# Docking on a Minor Capsid Protein: A Strand, Three Helices and Their Neighbors

## The target and its site

Our target was a minor capsid protein from Bacillaceae, or possibly one domain of it. Capsid proteins help build the shell of a virus.

Target sequence: MFRVKVDLGDIQGKVSKAVGFGQFALDEQVLKDSNFYIPKNEGTLEESGVIHSQPLRGKGEVVWNTPYARRLYYNPQYDFSKDKNPEARGLWFEHAKSQHLKEWLEVADDATKKGL

The site combined helices with a strand. One target helix supplied Val15, Val19 and Leu26, and another supplied Leu101, Leu105 and Ala108. Between them ran a strand from Glu61 to Thr66, bordered by Arg70, Tyr73, Tyr74 and Phe93. Much of this surface was greasy, but charges were scattered through it: Asp27, Glu61, Arg70, Glu94 and Asp109.

The binder was a 75-residue miniprotein with three helices and a short strand.

Starting design: MSEEVKKIFREAQKEFFLINIGNEKEPKKYKKEYEKAEEKGELDKSGAIRWRLKGPKEVEEYIVKKIKEKLKKKS

The predicted pose of the binder on its target:
């Protein structure tokens, strides 16, 4: 009565690789969907998200980095111009999450499957 | 990796992200920093906004834990 033991070392290596694929895809999609709702005039805030989040892709973080980013984020009652982005609003990450969370999970899952 | 283990993996990853995306202590920390700046009248210096989605190490640890748990129950 001897059962073949699962080699957790092989499983762990494959898990690590697949998680990396999933995390990279997730981080990228979250940035894109959040930027869909971001206030936009000259594009500086949106571009700051791209520039500062690119080196963090795969690490589980998204960042918008301007002196005023927090002010715009936490004041959704501001009258944001719709001229360059009809969807412009504050709380752009939280709004994107409310609209796209299922897609985010699917994007990560699809990328993970390629690594399995 | 068996199809059973792959299924456990995918379910665990989805569960982890469902629970953890945007529900981090770190986003609450950044909100507190904003509230401090507002109290001081310094909102134009309040700086970056960032969101932690959890990192791949934390995701891997959760998934490996779930795989081990489910395989123990079968053995």

Its strand, residues 47 to 51, lay alongside the target's strand and shared backbone hydrogen bonds with it. Helix 1 covered the greasy helices, while helix 3 ran past Val15 and Val19. Every structure and every outcome described here was computed by a prediction model, and none has been tested by experiment.

## The binder's strand and its surroundings

The first design carried three substitutions. Y34F changed a helix 2 tyrosine that lay against Arg70, Arg71 and Tyr74 and hydrogen-bonded to Asn75. R50V changed a strand arginine that paired with Glu61 and rested on Val63. I67H changed a helix 3 isoleucine at the fringe, only just reaching Ile11 and Val15. The model considered this design far less likely to bind than the starting design, which remained the running best. It did not settle on a placement we could trust, so there were no new contacts to read. Losing the arginine's charge opposite Glu61 may have hurt, but the three changes came together and none can be singled out.

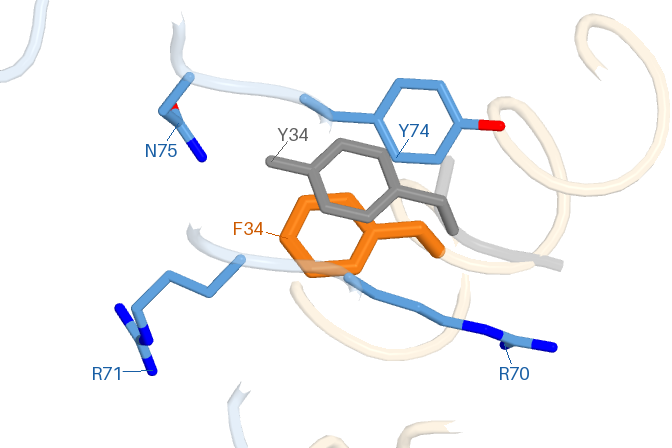
Y34F in close-up, with the old side chain gray, the new one orange, and target residues Arg70, Arg71, Tyr74 and Asn75 blue. Each close-up shows one of several predicted models, with close polar atoms joined by dashes; only those that persist from model to model count as bonds in the text.

Next came I21M, S46W and W51L, again on the starting design. Ile21, in a loop, sat against Leu26 and Trp104, and its backbone bonded to Lys97. Ser46 touched Arg70 and made a backbone hydrogen bond to it. Trp51, on the strand, lay against Trp64, Tyr73 and Phe93. Predicted affinity was lower, and the running best stood. Met21 kept its neighbors and added Leu101. Trp46 lost the bond to Arg70 and only grazed the target, while Leu51 no longer reached Tyr73. The smaller, non-aromatic side chain at 51 may have been part of the cost, though the trio leaves that open.

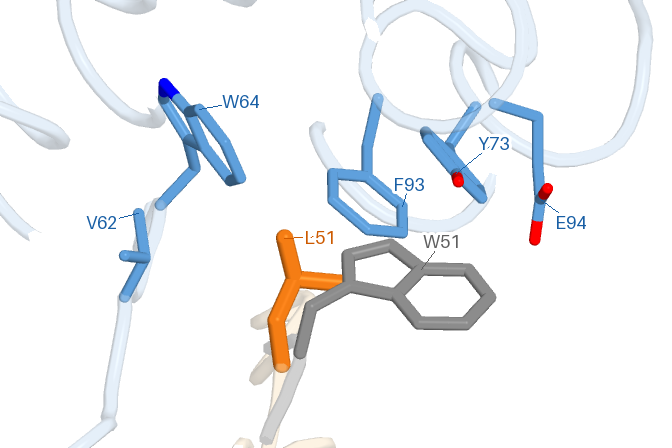
W51L in close-up, with target residues Val62, Trp64, Tyr73, Phe93 and Glu94.

Then a single substitution, I49K. Ile49 sat mid-strand, its side chain nestled among Trp64, Ala69, Arg70, Tyr73 and Tyr74, while its backbone paired with Trp64. The change is expected to reduce affinity by a wide margin, so it was dropped. Lys49 kept the backbone pairing and the two tyrosines, but its side chain no longer rested on Trp64, Ala69 or Arg70. The likely reason is charge: lysine brought a positive group into a greasy pocket that already had an arginine at its edge.

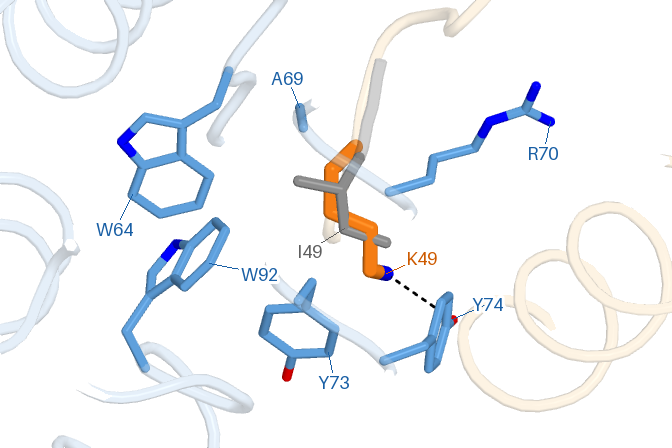
I49K in close-up, with target residues Trp64, Ala69, Arg70, Tyr73, Tyr74 and Trp92.

What about a gentler change at the same place? I49V removed a little bulk from that same isoleucine and kept it greasy. Predicted affinity was essentially unchanged, and the starting design stayed the running best. Val49 held on to everything except Tyr74, and nearby Arg52 picked up a salt bridge with Glu61. Valine, like isoleucine, is nonpolar, which probably explains why the pocket accepted it.

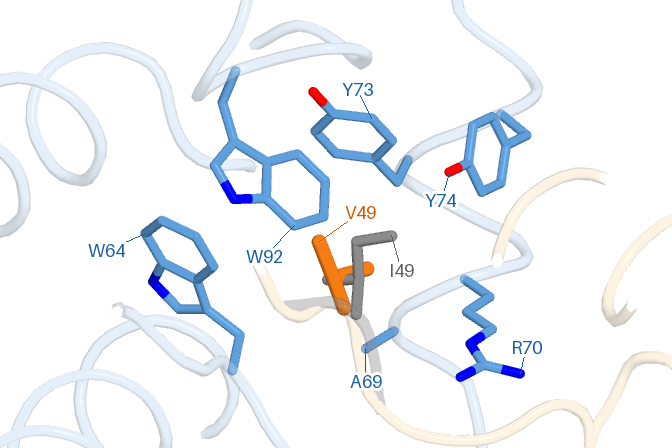
I49V in close-up, with target residues Trp64, Ala69, Arg70, Tyr73, Tyr74 and Trp92.

The following design combined I49L with L53R and E60D. Leu53, just past the strand, was buried against Asp27, Val30, Gly60 and Phe93. Glu60, on helix 3, touched Val15 and Ser16 and hydrogen-bonded to Ser16. By the model, this design was much less likely to bind, and it was not kept. Leu49 stayed in its pocket, and Asp60 repeated the contacts of Glu60. Arg53 gained a salt bridge with Asp27 but gave up Val30 and Phe93. Trading greasy burial for charge is a plausible cause, but the design cannot separate it from its two companions.

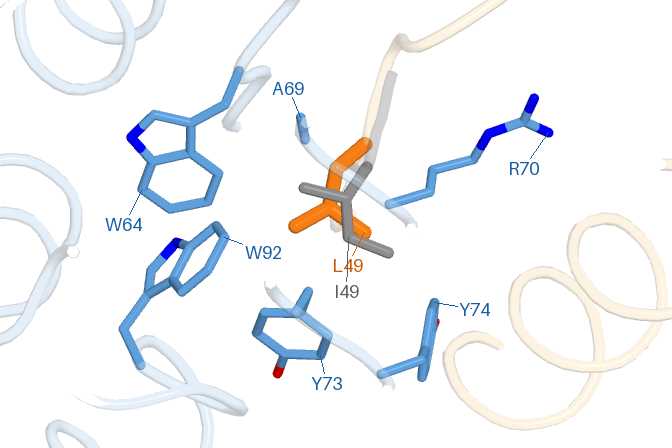
I49L in close-up, with target residues Trp64, Ala69, Arg70, Tyr73, Tyr74 and Trp92.

## From helix 2 across to helix 1

P27H moved us to the start of helix 2, where Pro27 did little more than brush Tyr74. This one is expected to enhance affinity, and it became the new running best. His27 turned to Glu94, resting against it and forming a hydrogen bond. A polar side chain beside an acidic one is a sensible match. The gain came even though the backbones of Gly47 and Ala48 lost their hydrogen bonds to Arg70.

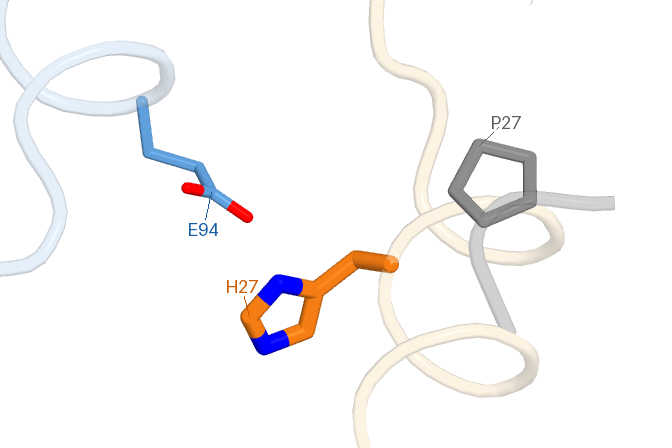
P27H in close-up, with the old binder laid onto the new pose and target residue Glu94.

On that new background, we looked at A48L, L53Y and E60K together. Ala48 made a small contact with Asn65. Leu53 now leaned on Gly60 and paired with it through the backbone, and Glu60 touched Ser16 and hydrogen-bonded to Gln12 and Ser16. The model saw no real difference, so the P27H design remained the running best. Leu48 added Val63. Tyr53 reached Leu26, Asp27 and Glu61, with a hydrogen bond to Asp27, while Lys60 kept its packing but lost its hydrogen bonds. His27 also lost its bond to Glu94. Gains and losses may have offset each other, but the contacts cannot prove it.

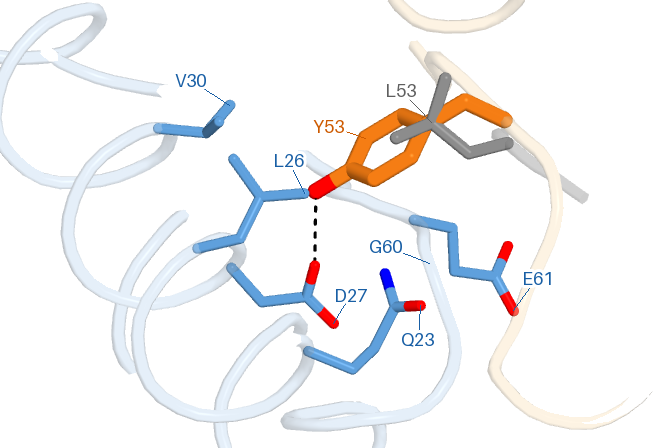
L53Y in close-up, with target residues Gln23, Leu26, Asp27, Val30, Gly60 and Glu61.

Another trio followed: F9L, I21L and V64I. Phe9, on helix 1, filled a greasy space formed by Val15, Ala18, Val19, Thr112 and Leu116. Ile21 was still against Leu26 and Trp104, and Val64, on helix 3, barely met Gln12 and Val15. Predicted affinity held level, and nothing was carried forward. Leu9 kept only Val15, whereas Leu21 added Phe93 and Ile64 made firmer contact with Gln12 and Val15. All three replacements were nonpolar, which may be why the exchange was tolerated overall.

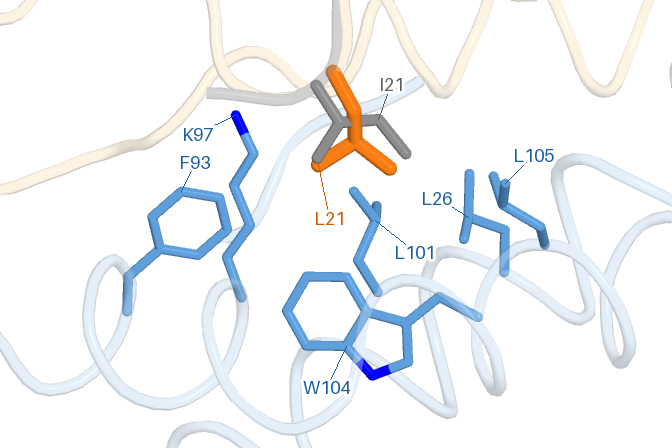
I21L in close-up, with target residues Leu26, Phe93, Lys97, Leu101, Trp104 and Leu105.

Back on the strand, R50E reversed the charge of the arginine that paired with Glu61. It was less likely to bind, by the model, and the running best was untouched. Glu50 still lay against Val63, but now one acid faced another. That repulsion is the probable reason, and here no second substitution clouds the reading.

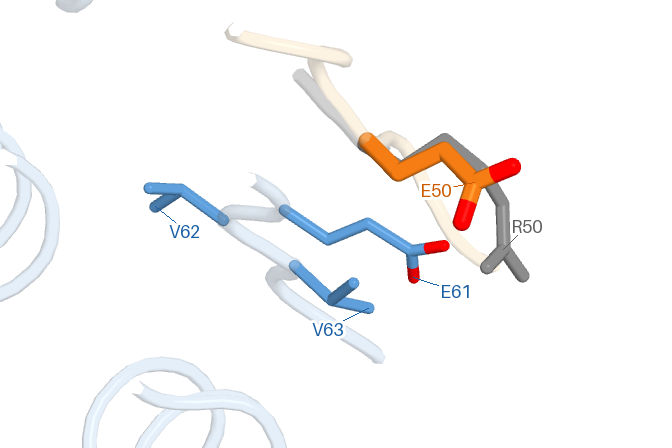
R50E in close-up, with target residues Glu61, Val62 and Val63.

F9N then tested helix 1 alone, putting a polar side chain where Phe9 had filled its greasy space. Predicted affinity was far lower, and the substitution was discarded. The whole binder shifted in the model. Asn9 held no lasting contact, and Met1 and Lys6 both lost Leu116. Asparagine is smaller and polar, so it probably could not replace the greasy contact that phenylalanine supplied.

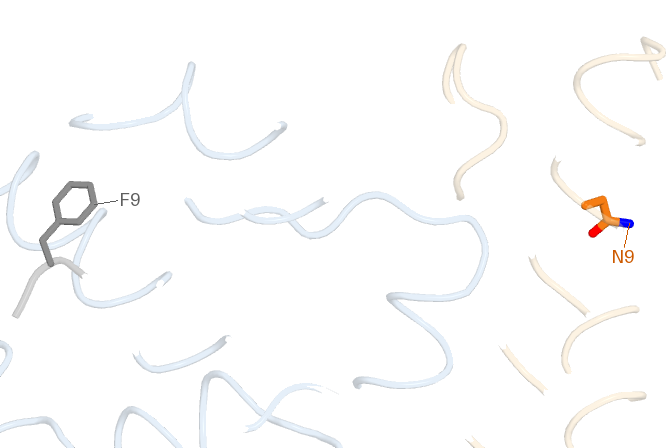
F9N in close-up, with the old binder laid onto the new pose and no target residue close enough to be drawn.

## The strand's first residues and the nearby helices

The next design brought together H27L, G47S and I49V. His27 was the residue bonded to Glu94. Gly47, which opens the strand, only skimmed its surroundings, from Trp64 to Arg70. Ile49 sat in its familiar pocket. The model rated this design more likely to bind, and it became the new running best, with all three substitutions carried forward. Leu27 still touched Glu94 without the hydrogen bond, and Val49 again let go of Tyr74. Ser47 paired through its backbone with Thr66, lay against Pro67 and formed hydrogen bonds with Arg70. Those added bonds may have helped, but credit belongs to the set, not to serine alone.

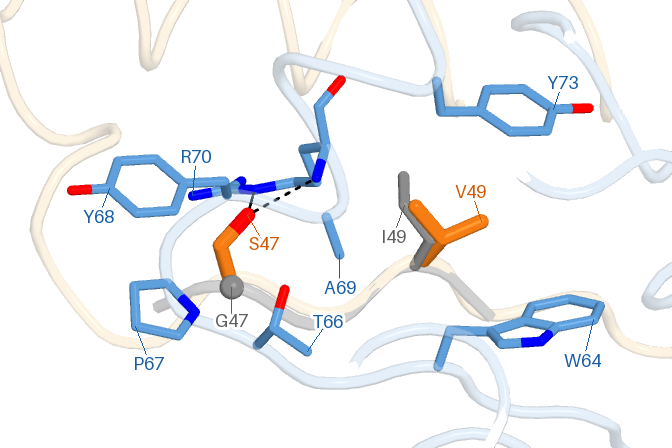
I49V and G47S in close-up, with target residues Trp64, Thr66, Pro67, Tyr68, Ala69, Arg70 and Tyr73.

From there, L27H restored the histidine, A48E placed an acid where Ala48 touched Asn65, and S75Q altered a tail residue with no lasting contact. Predicted affinity was lower, so the running best stood. His27 now leaned on Tyr74 instead of Glu94. Glu48 touched Val63, and its backbone bonded to Arg70; Gln75 still met nothing. These contacts do not explain the drop, and the design does not show which change was responsible.

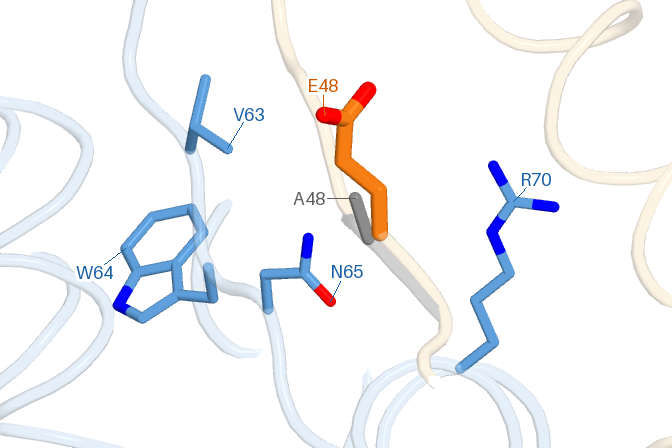
A48E in close-up, with target residues Val63, Trp64, Asn65 and Arg70.

F17L, I21L and V64I came next. Phe17, on helix 1, lay across Leu26, Leu105 and Ala108; Ile21 and Val64 held their usual places, the latter against Val15. The combination is expected to reduce affinity and was set aside. Leu17 lost Ala108, while Leu21 gained Phe93 and Ile64 gained Gln12. The latter two changes had appeared earlier in a trio that held level, so the smaller side chain at 17 is a reasonable suspect, though the backgrounds differed.

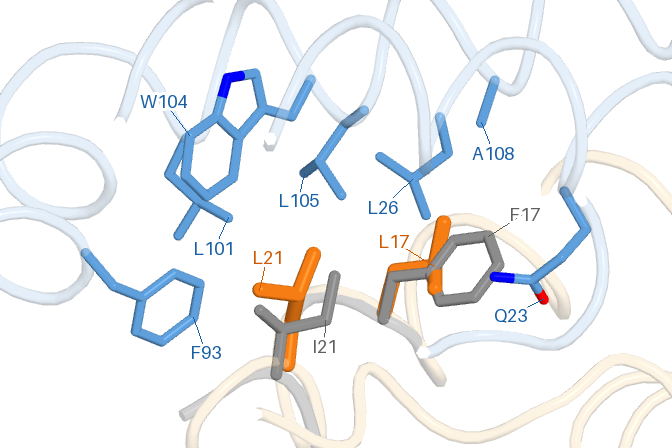
I21L and F17L in close-up, with target residues Gln23, Leu26, Phe93, Leu101, Trp104, Leu105 and Ala108.

S46N was a small step in the loop before the strand, where Ser46 hydrogen-bonded to Asn65. The model's verdict barely moved, and serine stayed. Asn46 gave up that bond but made one to Arg70 through its backbone. One polar residue had replaced another, and one hydrogen bond had taken the place of the other.

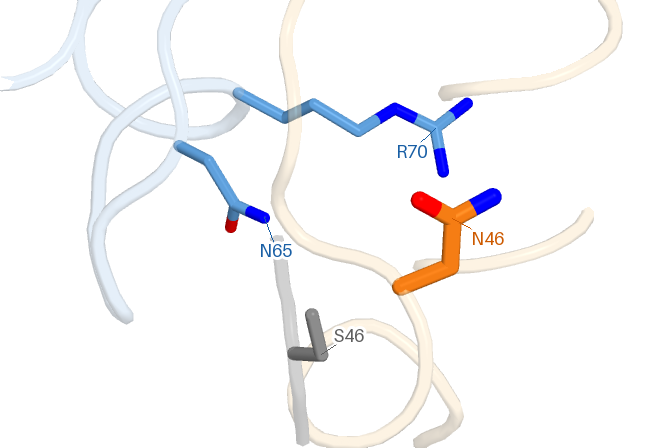
S46N in close-up, with target residues Asn65 and Arg70.

On helix 3, E60P replaced the glutamate resting against Val15 and Ser16. It was less likely to bind, by the model, and was not adopted. Pro60 had no lasting contact, and Pro56 lost Gln23. Proline tends to disrupt helices, so both the lost side chain and a strained helix may have contributed.

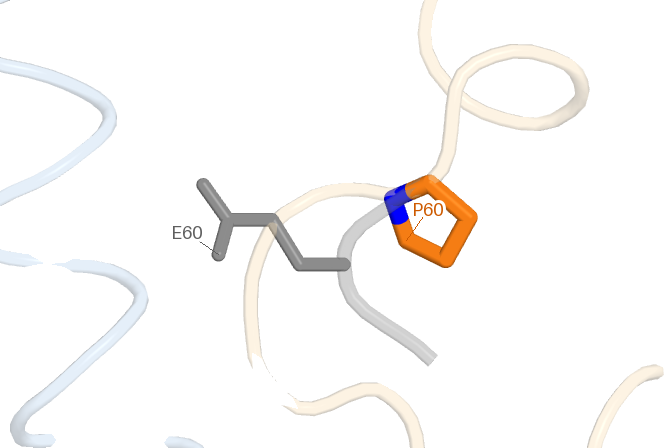
E60P in close-up, with the old binder laid onto the new pose and no target residue close enough to be drawn.

A37W put a large aromatic side chain on helix 2, where Ala37 barely met Arg70. Predicted affinity stayed put, and so did the running best. Trp37 lay more fully against Arg70, and Ser47 added a hydrogen bond to the backbone of Ala69. The extra contact brought no predicted gain, and the contacts do not say why.

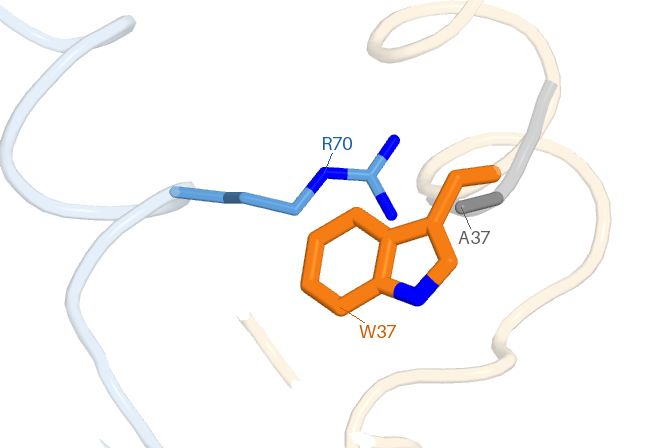
A37W in close-up, with target residue Arg70.

L18F enlarged a helix 1 leucine that sat against Leu101 and Leu105. The prediction was a tie, and leucine was retained. Phe18 touched the same two leucines, so one greasy side chain probably did the work of the other.

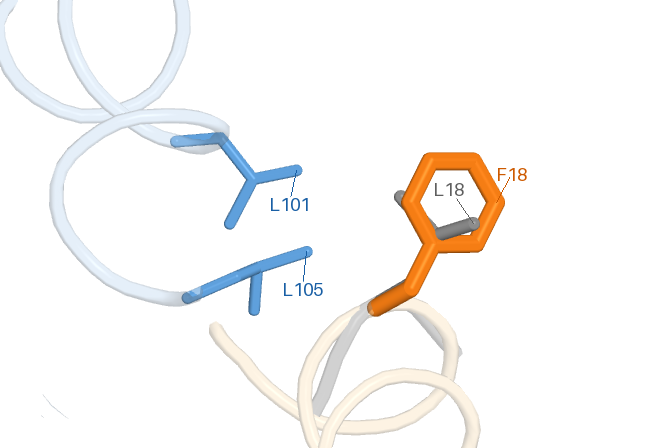
L18F in close-up, with target residues Leu101 and Leu105.

Finally, V49A trimmed the strand residue that touched Trp64, Ala69, Arg70 and Tyr73. Again the model found no meaningful change, and valine stayed. Ala49 lost Arg70 and Tyr73 but kept its backbone pairing with Trp64. Ser47 gained a backbone bond to Arg70, and Trp51 moved onto Trp64, which may have made up for the loss.

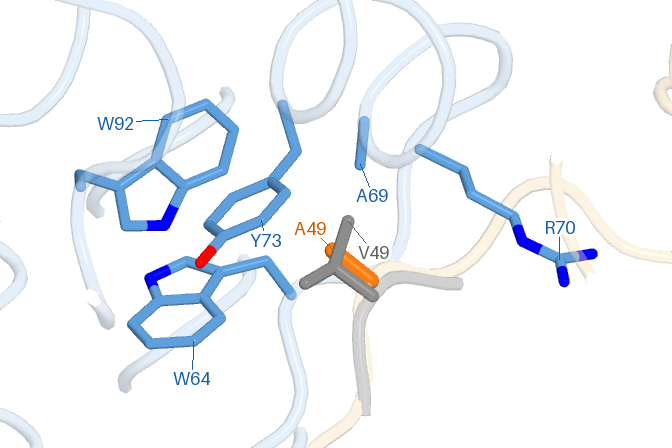
V49A in close-up, with target residues Trp64, Ala69, Arg70, Tyr73 and Trp92.

The overall best was therefore the design with Leu27, Ser47 and Val49. The model rated it far more likely to bind than the starting design.

Final design: MSEEVKKIFREAQKEFFLINIGNEKELKKYKKEYEKAEEKGELDKSSAVRWRLKGPKEVEEYIVKKIKEKLKKKS

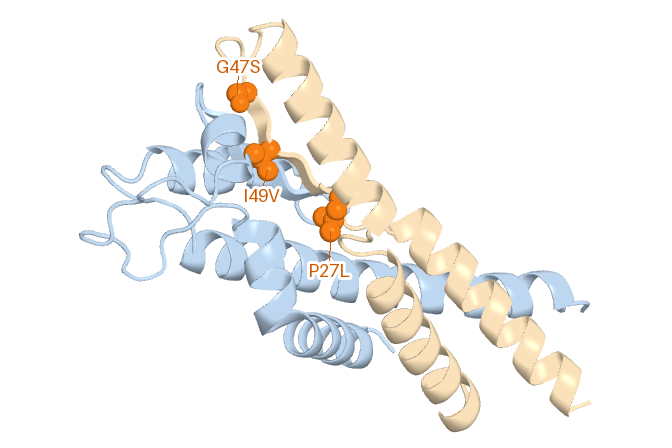
The whole final complex, with the target pale blue, the binder pale orange, and side chains that differ from the start shown as orange spheres.

## What this target wants from a binder

The predictions favor a greasy face on helix 1. Position 9 needs a nonpolar side chain: asparagine was costly, while leucine passed in company. Phenylalanine at 17 looks worth keeping, though its evidence is shared. Position 18 accepted either leucine or phenylalanine.

On the strand, position 49 should stay uncharged and nonpolar. Isoleucine, valine and alanine scored alike, leucine was tried only in a poor trio, and lysine did badly. Position 50 wants a positive charge opposite Glu61; an acid there is best avoided. Serine at 47 and a side chain that reaches Glu94 from 27 belong to the best design, but their separate shares are unknown. Keeping tryptophan at 51 and a nonpolar or aromatic residue at 53 is prudent, not proven.

On helix 3, avoid proline at 60. More generally, the model favored matching the target's grease with grease and its acids with positive or polar partners, and added bulk alone earned nothing at position 37.